The target was a helix-turn-helix protein from Pseudomonas: MNEFFPIECADSLHAIGALVKSRRLQNRQRQKDLAASLTISERTVRKIEAGDPSVELRSFMLVLWQLGLTQEVFQSRQQIEASSLASVQAPRKARVRLAGAKGDF

The starting design was a three-helix minibinder of 83 residues: GDEEVREMISSLKDQAYEKVSKADSLEQALSYVLGHKMILKAFAAVAYGNGLYEKFREAFEDTFEALNELEKEVKEMIKEANQ

Here is the predicted structure of the unmutated complex.
């Protein structure tokens, strides 16, 4: 129920930190390169990647925006998963699911 | 500024609506909603850690409410598709 409870949000923050690191590495950036591009400290980048809630809020938001995570979260994971499934069975699985064949009333 | 932060928070619901409307499947649509909720929860955690959650409470609550309703709608569509 309580979506605003800080403990539950901490898990999401750690997950987002991991995505920040992954996207930075995809872009071939060192932490100091990302920090310089936004005029923030390298320590701030490390805190973000660690999921540390003490990081300055606007800096956190800017990093996510710079890396495109606010608009493309999970898109590359979904594209990778869809590509693997498409080479194997993805259209069939999607069709079965959409058909609602289990109608389990 | 503060208005920029409020706009960044609020924009997550608009982005989620757009992604859901263009999704290739109901499963992808749900994944988009859950992903935007994850980002919003991360924003809330940092806002709380900075003592700023109350300042942006209305933006957070409105955005969570919109995403929760969107999630409910997509889950109902999935349930109906499985009937």
């Amino acid at each position: 129920m309580n979506e605003f409870f800080p403990i539950e949000c901490a898990d999401s923050l750690h997950a987002i930190g991991a995505l920040v690191k992954s996207r930075r590495l995809q872009n071939r950036q060192r932490q100091k390169d990302l920090a310089a591009s936004l005029t923030i400290s390298e320590r701030t980048v490390r805190k973000i990647e660690a999921g540390d809630p003490s990081v300055e809020l606007r800096s956190f938001m800017l990093v996510l925006w710079q890396l495109g995570l606010t608009q493309e979260v999970f898109q590359s994971r979904q594209q990778i998963e869809a590509s693997s499934l498409a080479s194997v069975q993805a259209p069939r699985k999607a069709r079965v699911r959409l058909a609602g064949a289990k109608g389990d009333f | 500024g503060d208005e920029e932060v409020r706009e960044m928070i609020s924009s997550l619901k608009d982005q989620a609506y757009e992604k859901v409307s263009k999704a290739d499947s109901l499963e992808q649509a749900l994944s988009y909603v859950l992903g935007h909720k994850m980002i919003l929860k991360a924003f809330a955690a940092v806002a709380y850690g900075n003592g700023l959650y109350e300042k942006f409470r209305e933006a957070f609550e409105d955005t969570f409410e919109a995403l929760n309703e969107l999630e409910k709608e997509v889950k109902e569509m999935i349930k109906e598709a499985n009937q």

The site was a largely hydrophobic surface formed by target residues including Leu13, Ile16, Leu57, Phe60 and Met61. The binder's second helix lay across it, presenting Met38, Ile39, Ala42, Phe43 and Val46, and its Asn50 hydrogen-bonded to the backbone of a target loop. The first helix covered target Met61 and formed a salt bridge with target Arg58, while the third touched target Phe4 and Leu57.

All structures and binding outcomes here were computed predictions, not measurements. Each mutant was made from the best design so far, called the parent, and compared with it. Substitutions always refer to the binder.

The Ile39→Tyr + Gln83→Met mutant was predicted to keep about the same affinity. Binder Ile39 had rested against target Thr70 and Val73. In a shifted pose, the tyrosine reached target Ile16, Leu64 and Thr70 and hydrogen-bonded to the backbone of Leu69 and Thr70. Binder position 83 made no lasting contact in either form. There seemed to be room for a larger side chain at 39, but the new contacts brought no clear advantage, and the parent was retained.

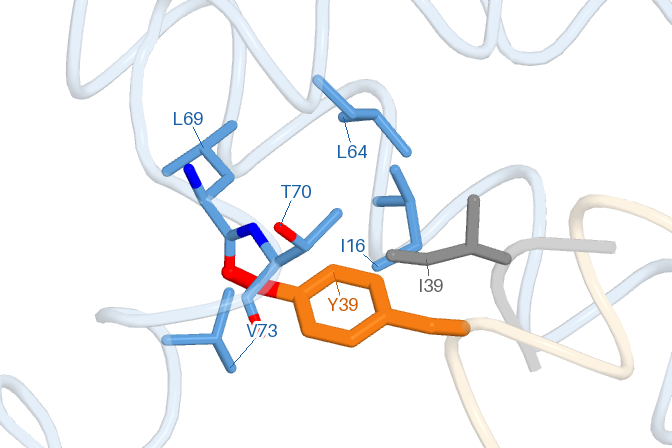
Ile39→Tyr, with the old side chain in gray, the new one in orange, and target Ile16, Leu64, Leu69, Thr70 and Val73 in blue. The close-ups each come from a single predicted structure, whose polar contacts are dashed; some don't hold up in repeat predictions, and the text doesn't count them.

Predicted binding by the Asn68→Asp + Ala81→Leu mutant resembled that of the parent. Both positions lay on the third helix and neither engaged the target steadily, before or after, which probably explains the indifference. The pose shifted and binder His36 gained a hydrogen bond to the backbone of target Thr70, but the pair was not kept.

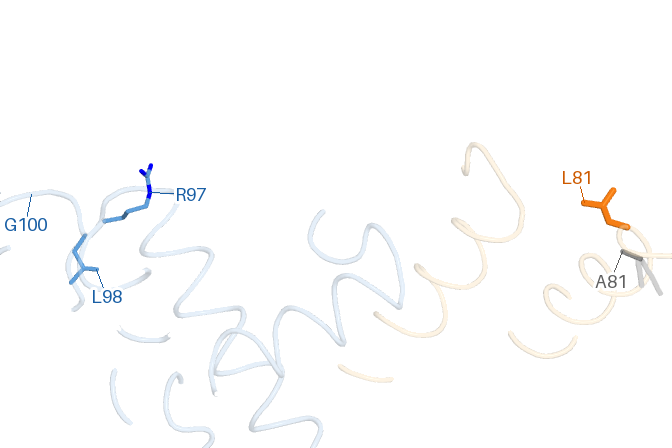
Ala81→Leu, shown with target Arg97, Leu98 and Gly100.

Ala45→Leu was predicted to be detrimental to binding, relative to the parent. The leucine touched the same target residues as the alanine, Cys9 and Leu13, but the binder moved, and its second-helix neighbors Met38, Lys41 and Ala42 lost contact with target Ala15, Ser12 and Leu13, respectively. Where helices approach closely, extra bulk can wedge them apart, as may have happened here.

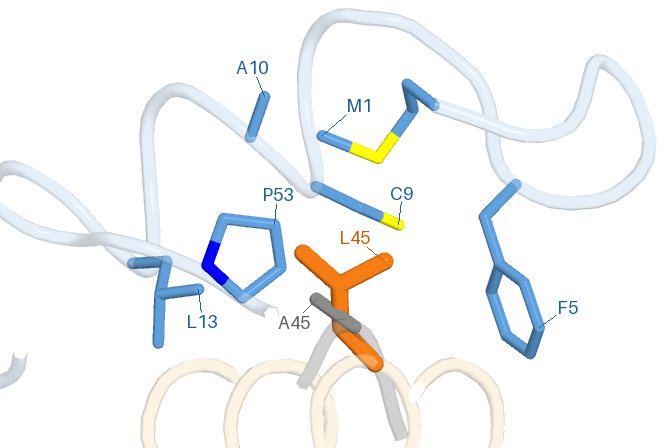
Ala45→Leu among target residues including Cys9, Ala10 and Leu13.

With Ala47→Gly introduced, the computed affinity fell sharply, and no reliable bound arrangement emerged. Binder Ala47 had only grazed target Leu57, so its contacts hardly explain the loss. Glycine favors helices much less than alanine does, and it may have loosened this part of the second helix.

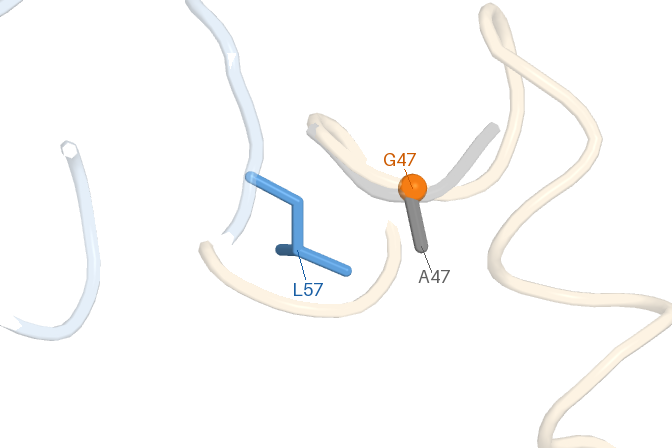
Ala47→Gly laid onto the parent's pose, beside target Leu57.

The Gly35→Val + Ala42→Met mutant was predicted to lose much of its affinity and could not be placed on the target with confidence. On the second helix, Gly35 had brushed target Val73 and Phe74, while Ala42 had nestled against target Leu13, Ile16 and Phe60. Crowding was a plausible cause, since both substitutions enlarged small residues facing the target, but neither was tested alone.

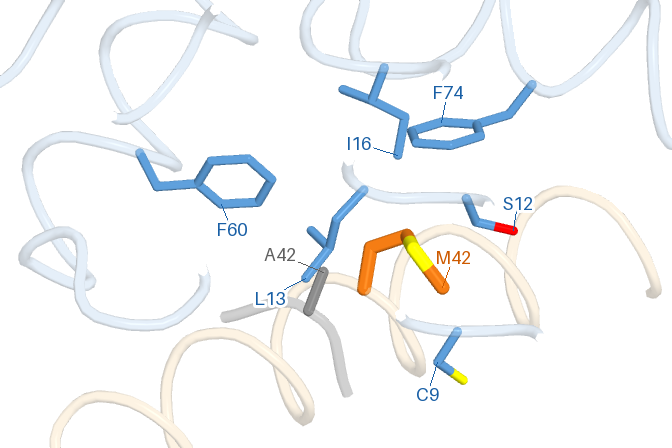
Ala42→Met among target residues including Leu13, Ile16 and Phe60.

Modeled binding by the Val46→Ser mutant trailed far behind that of the parent, with no dependable pose. Binder Val46 had sat in a hydrophobic cluster of target Leu13, Val55, Leu57 and Phe60. Serine probably filled that space poorly, and burying a hydroxyl group is costly unless it finds a hydrogen-bond partner.

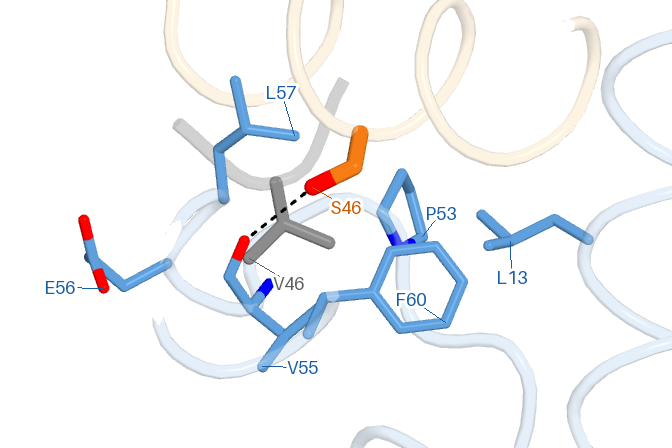
Val46→Ser with target Leu13, Val55, Leu57 and Phe60.

Gly35→Phe + Val46→Ser was expected to be strongly detrimental to binding. Again the binder found no convincing placement. An aromatic ring where the glycine had skimmed target Val73 and Phe74 did not make up for removing the valine. Because the serine alone had been so damaging, this mutant said little about binder position 35.

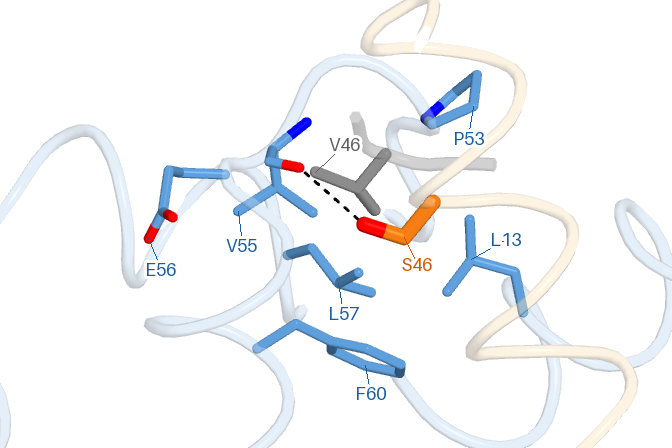
The Val46→Ser substitution of this pair, near target Leu13, Val55, Leu57 and Phe60.

With Gln28→Glu + Phe43→Tyr introduced, the predicted affinity rose. Both sat on the second helix. Gln28 had lightly touched target Gln78, whereas the glutamate had no steady partner. Tyr43 kept the phenylalanine's contacts with target Phe60 and Met61 but not Leu64. As the pose shifted, binder Ile9 eased away from target Met61, and binder Met38 from target Ala15. These contacts do not explain the gain, and neither substitution can be credited alone. The double mutant became the parent.

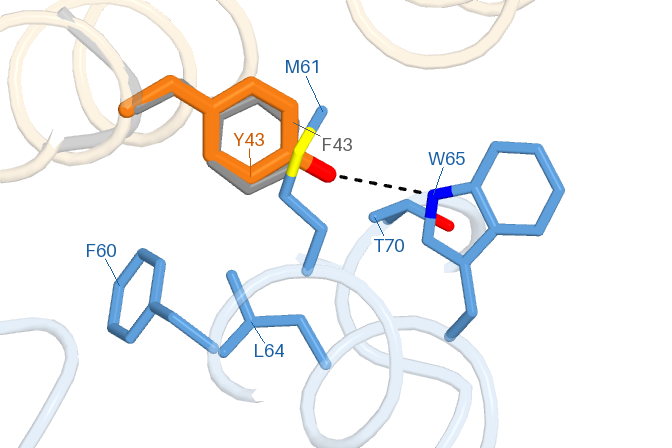
Phe43→Tyr with target Phe60, Met61, Leu64, Trp65 and Thr70.

The Ile39→Ser mutant of this new parent suffered a large loss of predicted affinity. The isoleucine had pressed against target Thr70 and Val73, but the serine only skimmed them and Leu69. The binder shifted, and its Tyr32, Met38 and Ala42 lost their hold on target Phe74, Ile16 and Leu13, respectively. Given the earlier tolerance of tyrosine, position 39 appeared to need a sizable nonpolar surface more than one exact shape.

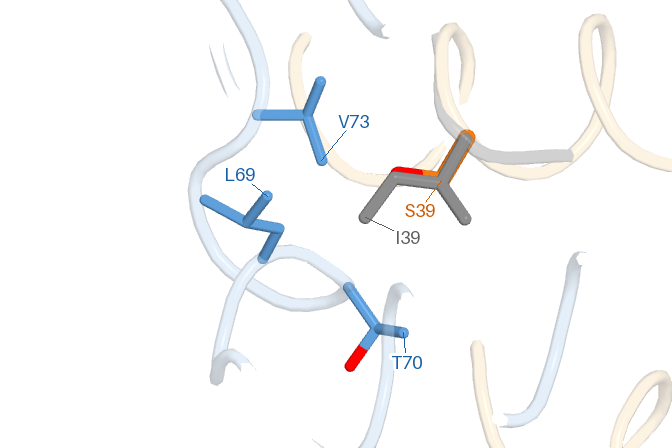
Ile39→Ser near target Leu69, Thr70 and Val73, with the parent laid onto the mutant's pose.

Computed binding by the Lys41→Trp mutant trailed that of the parent. On the second helix, Lys41 had formed a salt bridge with target Glu8 while lying along Cys9 and Ser12. Tryptophan touched target Phe5 and Cys9, and binder Met38 gained contact with target Phe74. The new packing apparently did not repay the loss of the charge pair and the Ser12 contact.

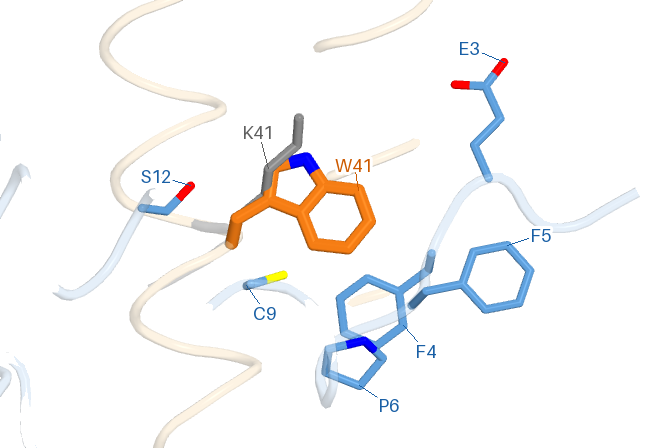
Lys41→Trp near target Phe5, Cys9 and Ser12, with the parent laid onto the mutant's pose.

Met38→Ala was predicted to be highly detrimental, leaving the binder without a trustworthy pose. The methionine had extended from the second helix to target Ser12 and Ile16. Alanine suits a helix well, so lost hydrophobic reach was a likelier cause than a disturbed backbone.

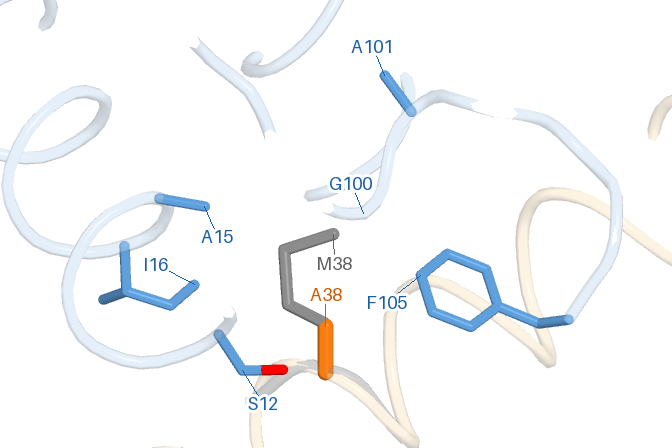
Met38→Ala laid onto the parent's pose, near target Ser12, Ala15 and Ile16.

With Ile9→Gln + Leu34→Lys introduced, the modeled affinity fell. Position 9, on the first helix, just grazed target Met61 in both forms, and position 34, on the second, had no steady partner in either. In the shifted pose, binder Glu4 gained packing against target Arg58, while binder Leu52 left target Leu57. The direct contacts offer little explanation, though replacing two hydrophobic residues with polar ones may have disturbed the binder's own packing.

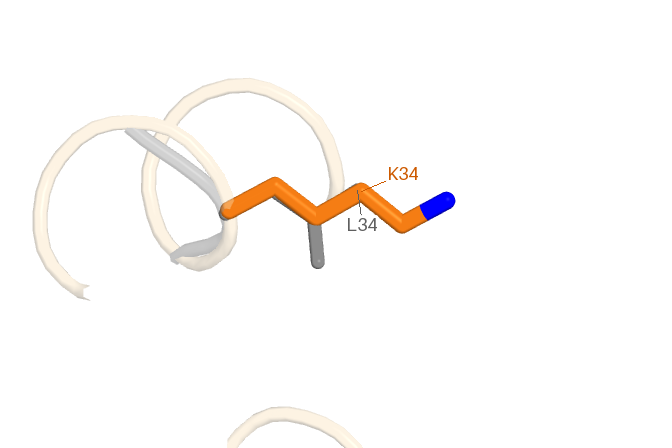
Leu34→Lys, with the parent laid onto the mutant's pose and no target residue near enough to draw.

The Asn50→His mutant was predicted to lose a great deal of affinity. Binder Asn50 had hydrogen-bonded to the backbone of target Pro53 and Val55. Histidine instead bonded to the backbone of target Ser54 and Val55 and leaned on both, while the pose moved and binder Leu52 lost target Leu57. Hydrogen bonds alone were evidently not enough, and the rigid ring may have made them at the expense of the surrounding fit.

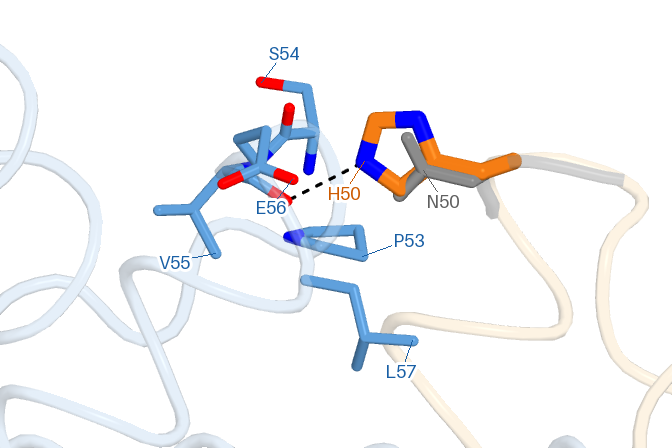
Asn50→His along target Pro53 to Leu57, with the parent laid onto the mutant's pose.

Predicted binding by the Val5→Ile + Asn50→Gln mutant was much like the parent's. On the first helix, isoleucine preserved the valine's contact with target Met61. Glutamine lay along target Val55, Glu56 and Leu57 and hydrogen-bonded to the Leu57 backbone. Binder Glu4 and Ile39 also gained packing against target Arg58 and Leu64, respectively. A flexible amide seemed to suit this loop better than histidine, although the accompanying substitution blurred the comparison. The parent stayed unchanged.

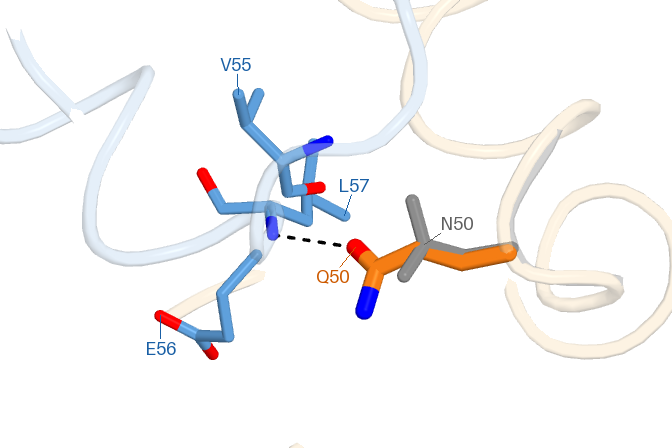
Asn50→Gln beside target Val55, Glu56 and Leu57, with the parent laid onto the mutant's pose.

Leu34→Glu + Val46→Ser was expected to harm binding severely, and it yielded no credible complex. Binder Leu34 had made no lasting target contact, whereas Val46 still occupied the cluster around target Leu13 and Phe60. The serine was probably sufficient for the loss, as it had been in the starting design, leaving the glutamate's effect unknown.

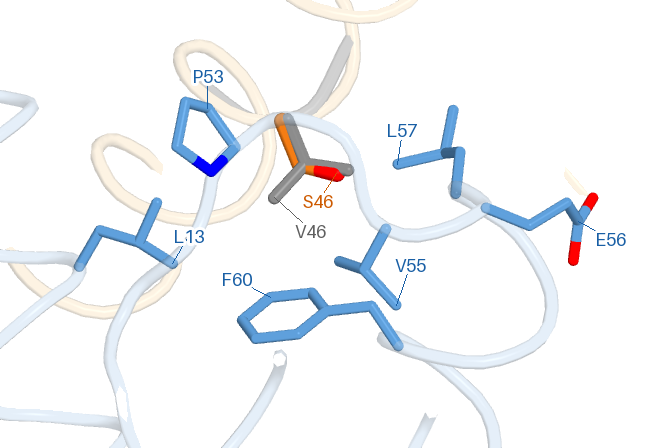
Val46→Ser laid onto the parent's pose, among target Leu13, Val55, Leu57 and Phe60.

With Lys41→Ile introduced, the computed affinity dropped. Isoleucine retained contact with target Cys9 but gave up Ser12 and the salt bridge to Glu8. As the binder moved, its Ala44 met target Phe5 and its Asn50 bonded to the backbone of target Leu57, but its Ala42 lost target Ile16. Two differently shaped hydrophobic residues had now fared worse than lysine, suggesting that its charge mattered.

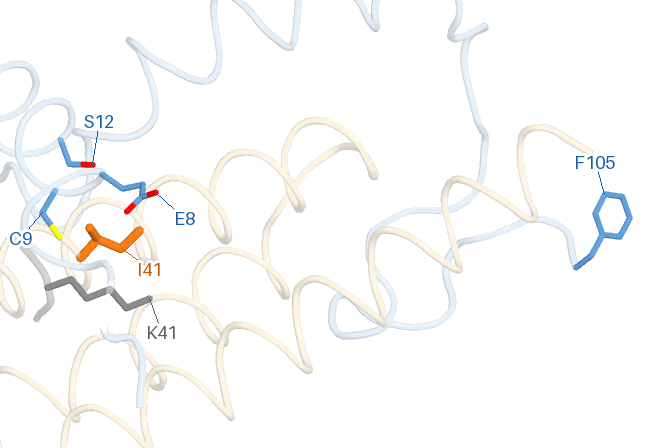
Lys41→Ile with target Glu8, Cys9, Ser12 and Phe105.

The Met8→Phe + Asn50→Leu mutant lost heavily in predicted affinity, and its position on the target became uncertain. On the first helix, Met8 had fitted against target Met61, Leu62 and Trp65, where a stiff ring might fit less easily. Leucine's side chain could not reproduce the asparagine's hydrogen bonds to target Pro53 and Val55. Either substitution, or both, could have been responsible.

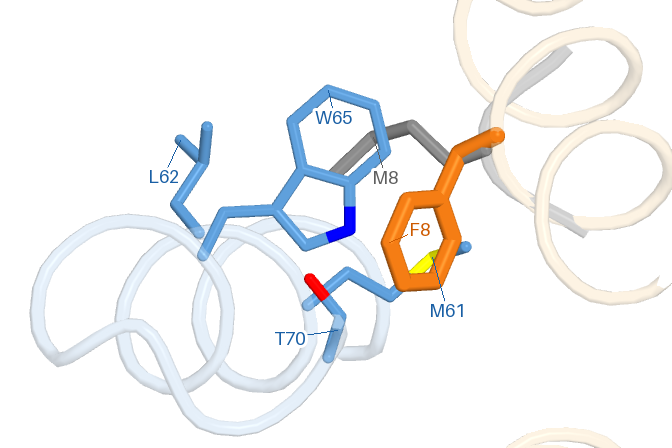
Met8→Phe laid onto the parent's pose, with target Met61, Leu62, Trp65 and Thr70.

Modeled binding by the Ala44→Glu mutant fell far short of the parent's, and no reliable pose was found. Binder Ala44 had no steady target contact, so lost interactions cannot account for this. A longer, charged side chain on this stretch of the second helix may have been hard to accommodate near target Phe4 and Cys9, or within the binder itself.

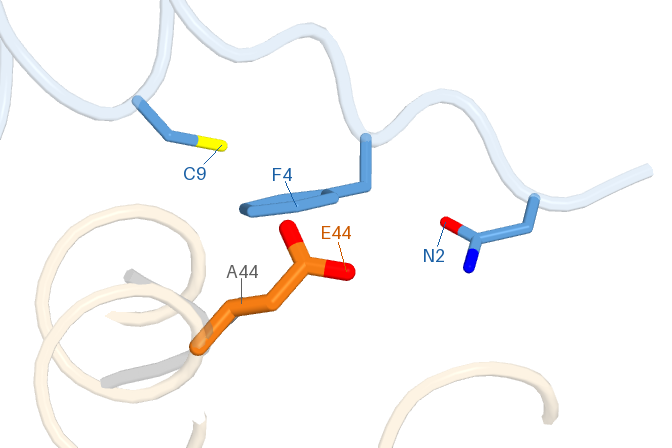
Ala44→Glu laid onto the parent's pose, near target Asn2, Phe4 and Cys9.

Gln15→Phe was predicted to be strongly beneficial for binding, relative to the parent. On the first helix, the glutamine had touched target Thr70, and the phenylalanine covered both Thr70 and Gln71. The pose shifted, bringing binder Leu26 against target Val96 and giving binder Asn50 a hydrogen bond to the backbone of target Leu57. Meanwhile, binder Tyr32 and Ile39 lost target Phe74 and Thr70, respectively. Even polar residues offer carbon surfaces for a ring to rest on, so the gain may have come from broader packing together with the new seating. The substitution was kept.

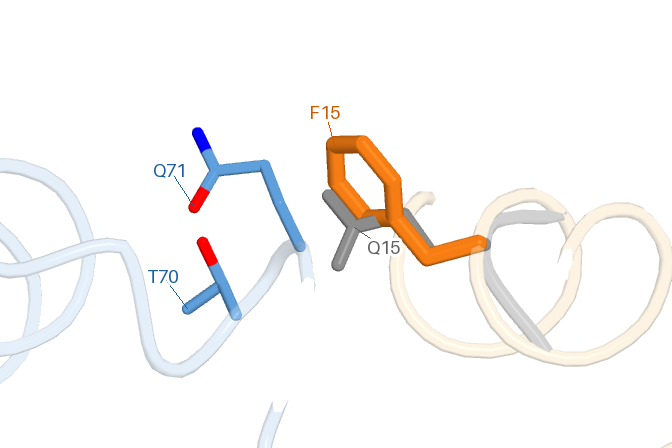
Gln15→Phe beside target Thr70 and Gln71, with the parent laid onto the mutant's pose.

The best design overall carried Gln15→Phe + Gln28→Glu + Phe43→Tyr and was predicted to bind far better than the start, with a confidently modeled interface: GDEEVREMISSLKDFAYEKVSKADSLEEALSYVLGHKMILKAYAAVAYGNGLYEKFREAFEDTFEALNELEKEVKEMIKEANQ

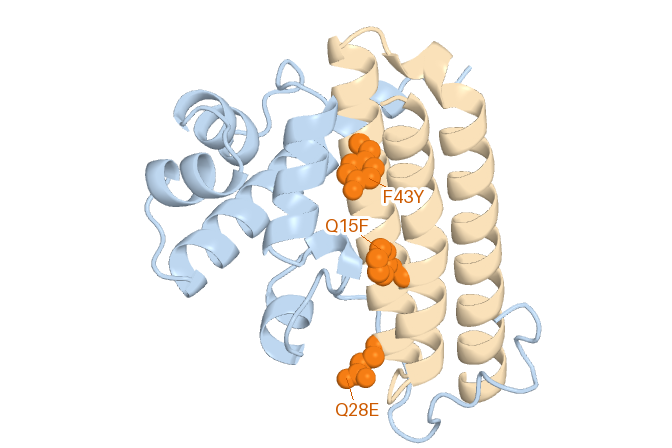
The final complex, with the target in pale blue, the binder in pale orange, and the side chains changed by Gln15→Phe + Gln28→Glu + Phe43→Tyr as orange spheres.

For this target, the predictions favored a closely fitted hydrophobic face on the binder's second helix. That meant valine at 46 against target Leu13, Val55, Leu57 and Phe60, methionine at 38 reaching target Ile16, and a substantial side chain such as isoleucine or tyrosine at 39. Alanine was preferred over the alternatives tried at binder positions 44, 45 and 47, and possibly at 42. Around this face, the predictions favored lysine at 41 opposite target Glu8, and an amide at 50 to bond with the target's loop backbone.

The clearest predicted gain came from phenylalanine at binder position 15, over target Thr70 and Gln71, while binder Glu28 and Tyr43 were supported only as a pair. The changes to avoid in the binder, by these predictions, were shrinking 38, placing serine at 39 or 46, adding bulk at 45, putting glutamate at 44, glycine at 47 or histidine at 50, and trading the charge at 41 for a hydrophobic side chain.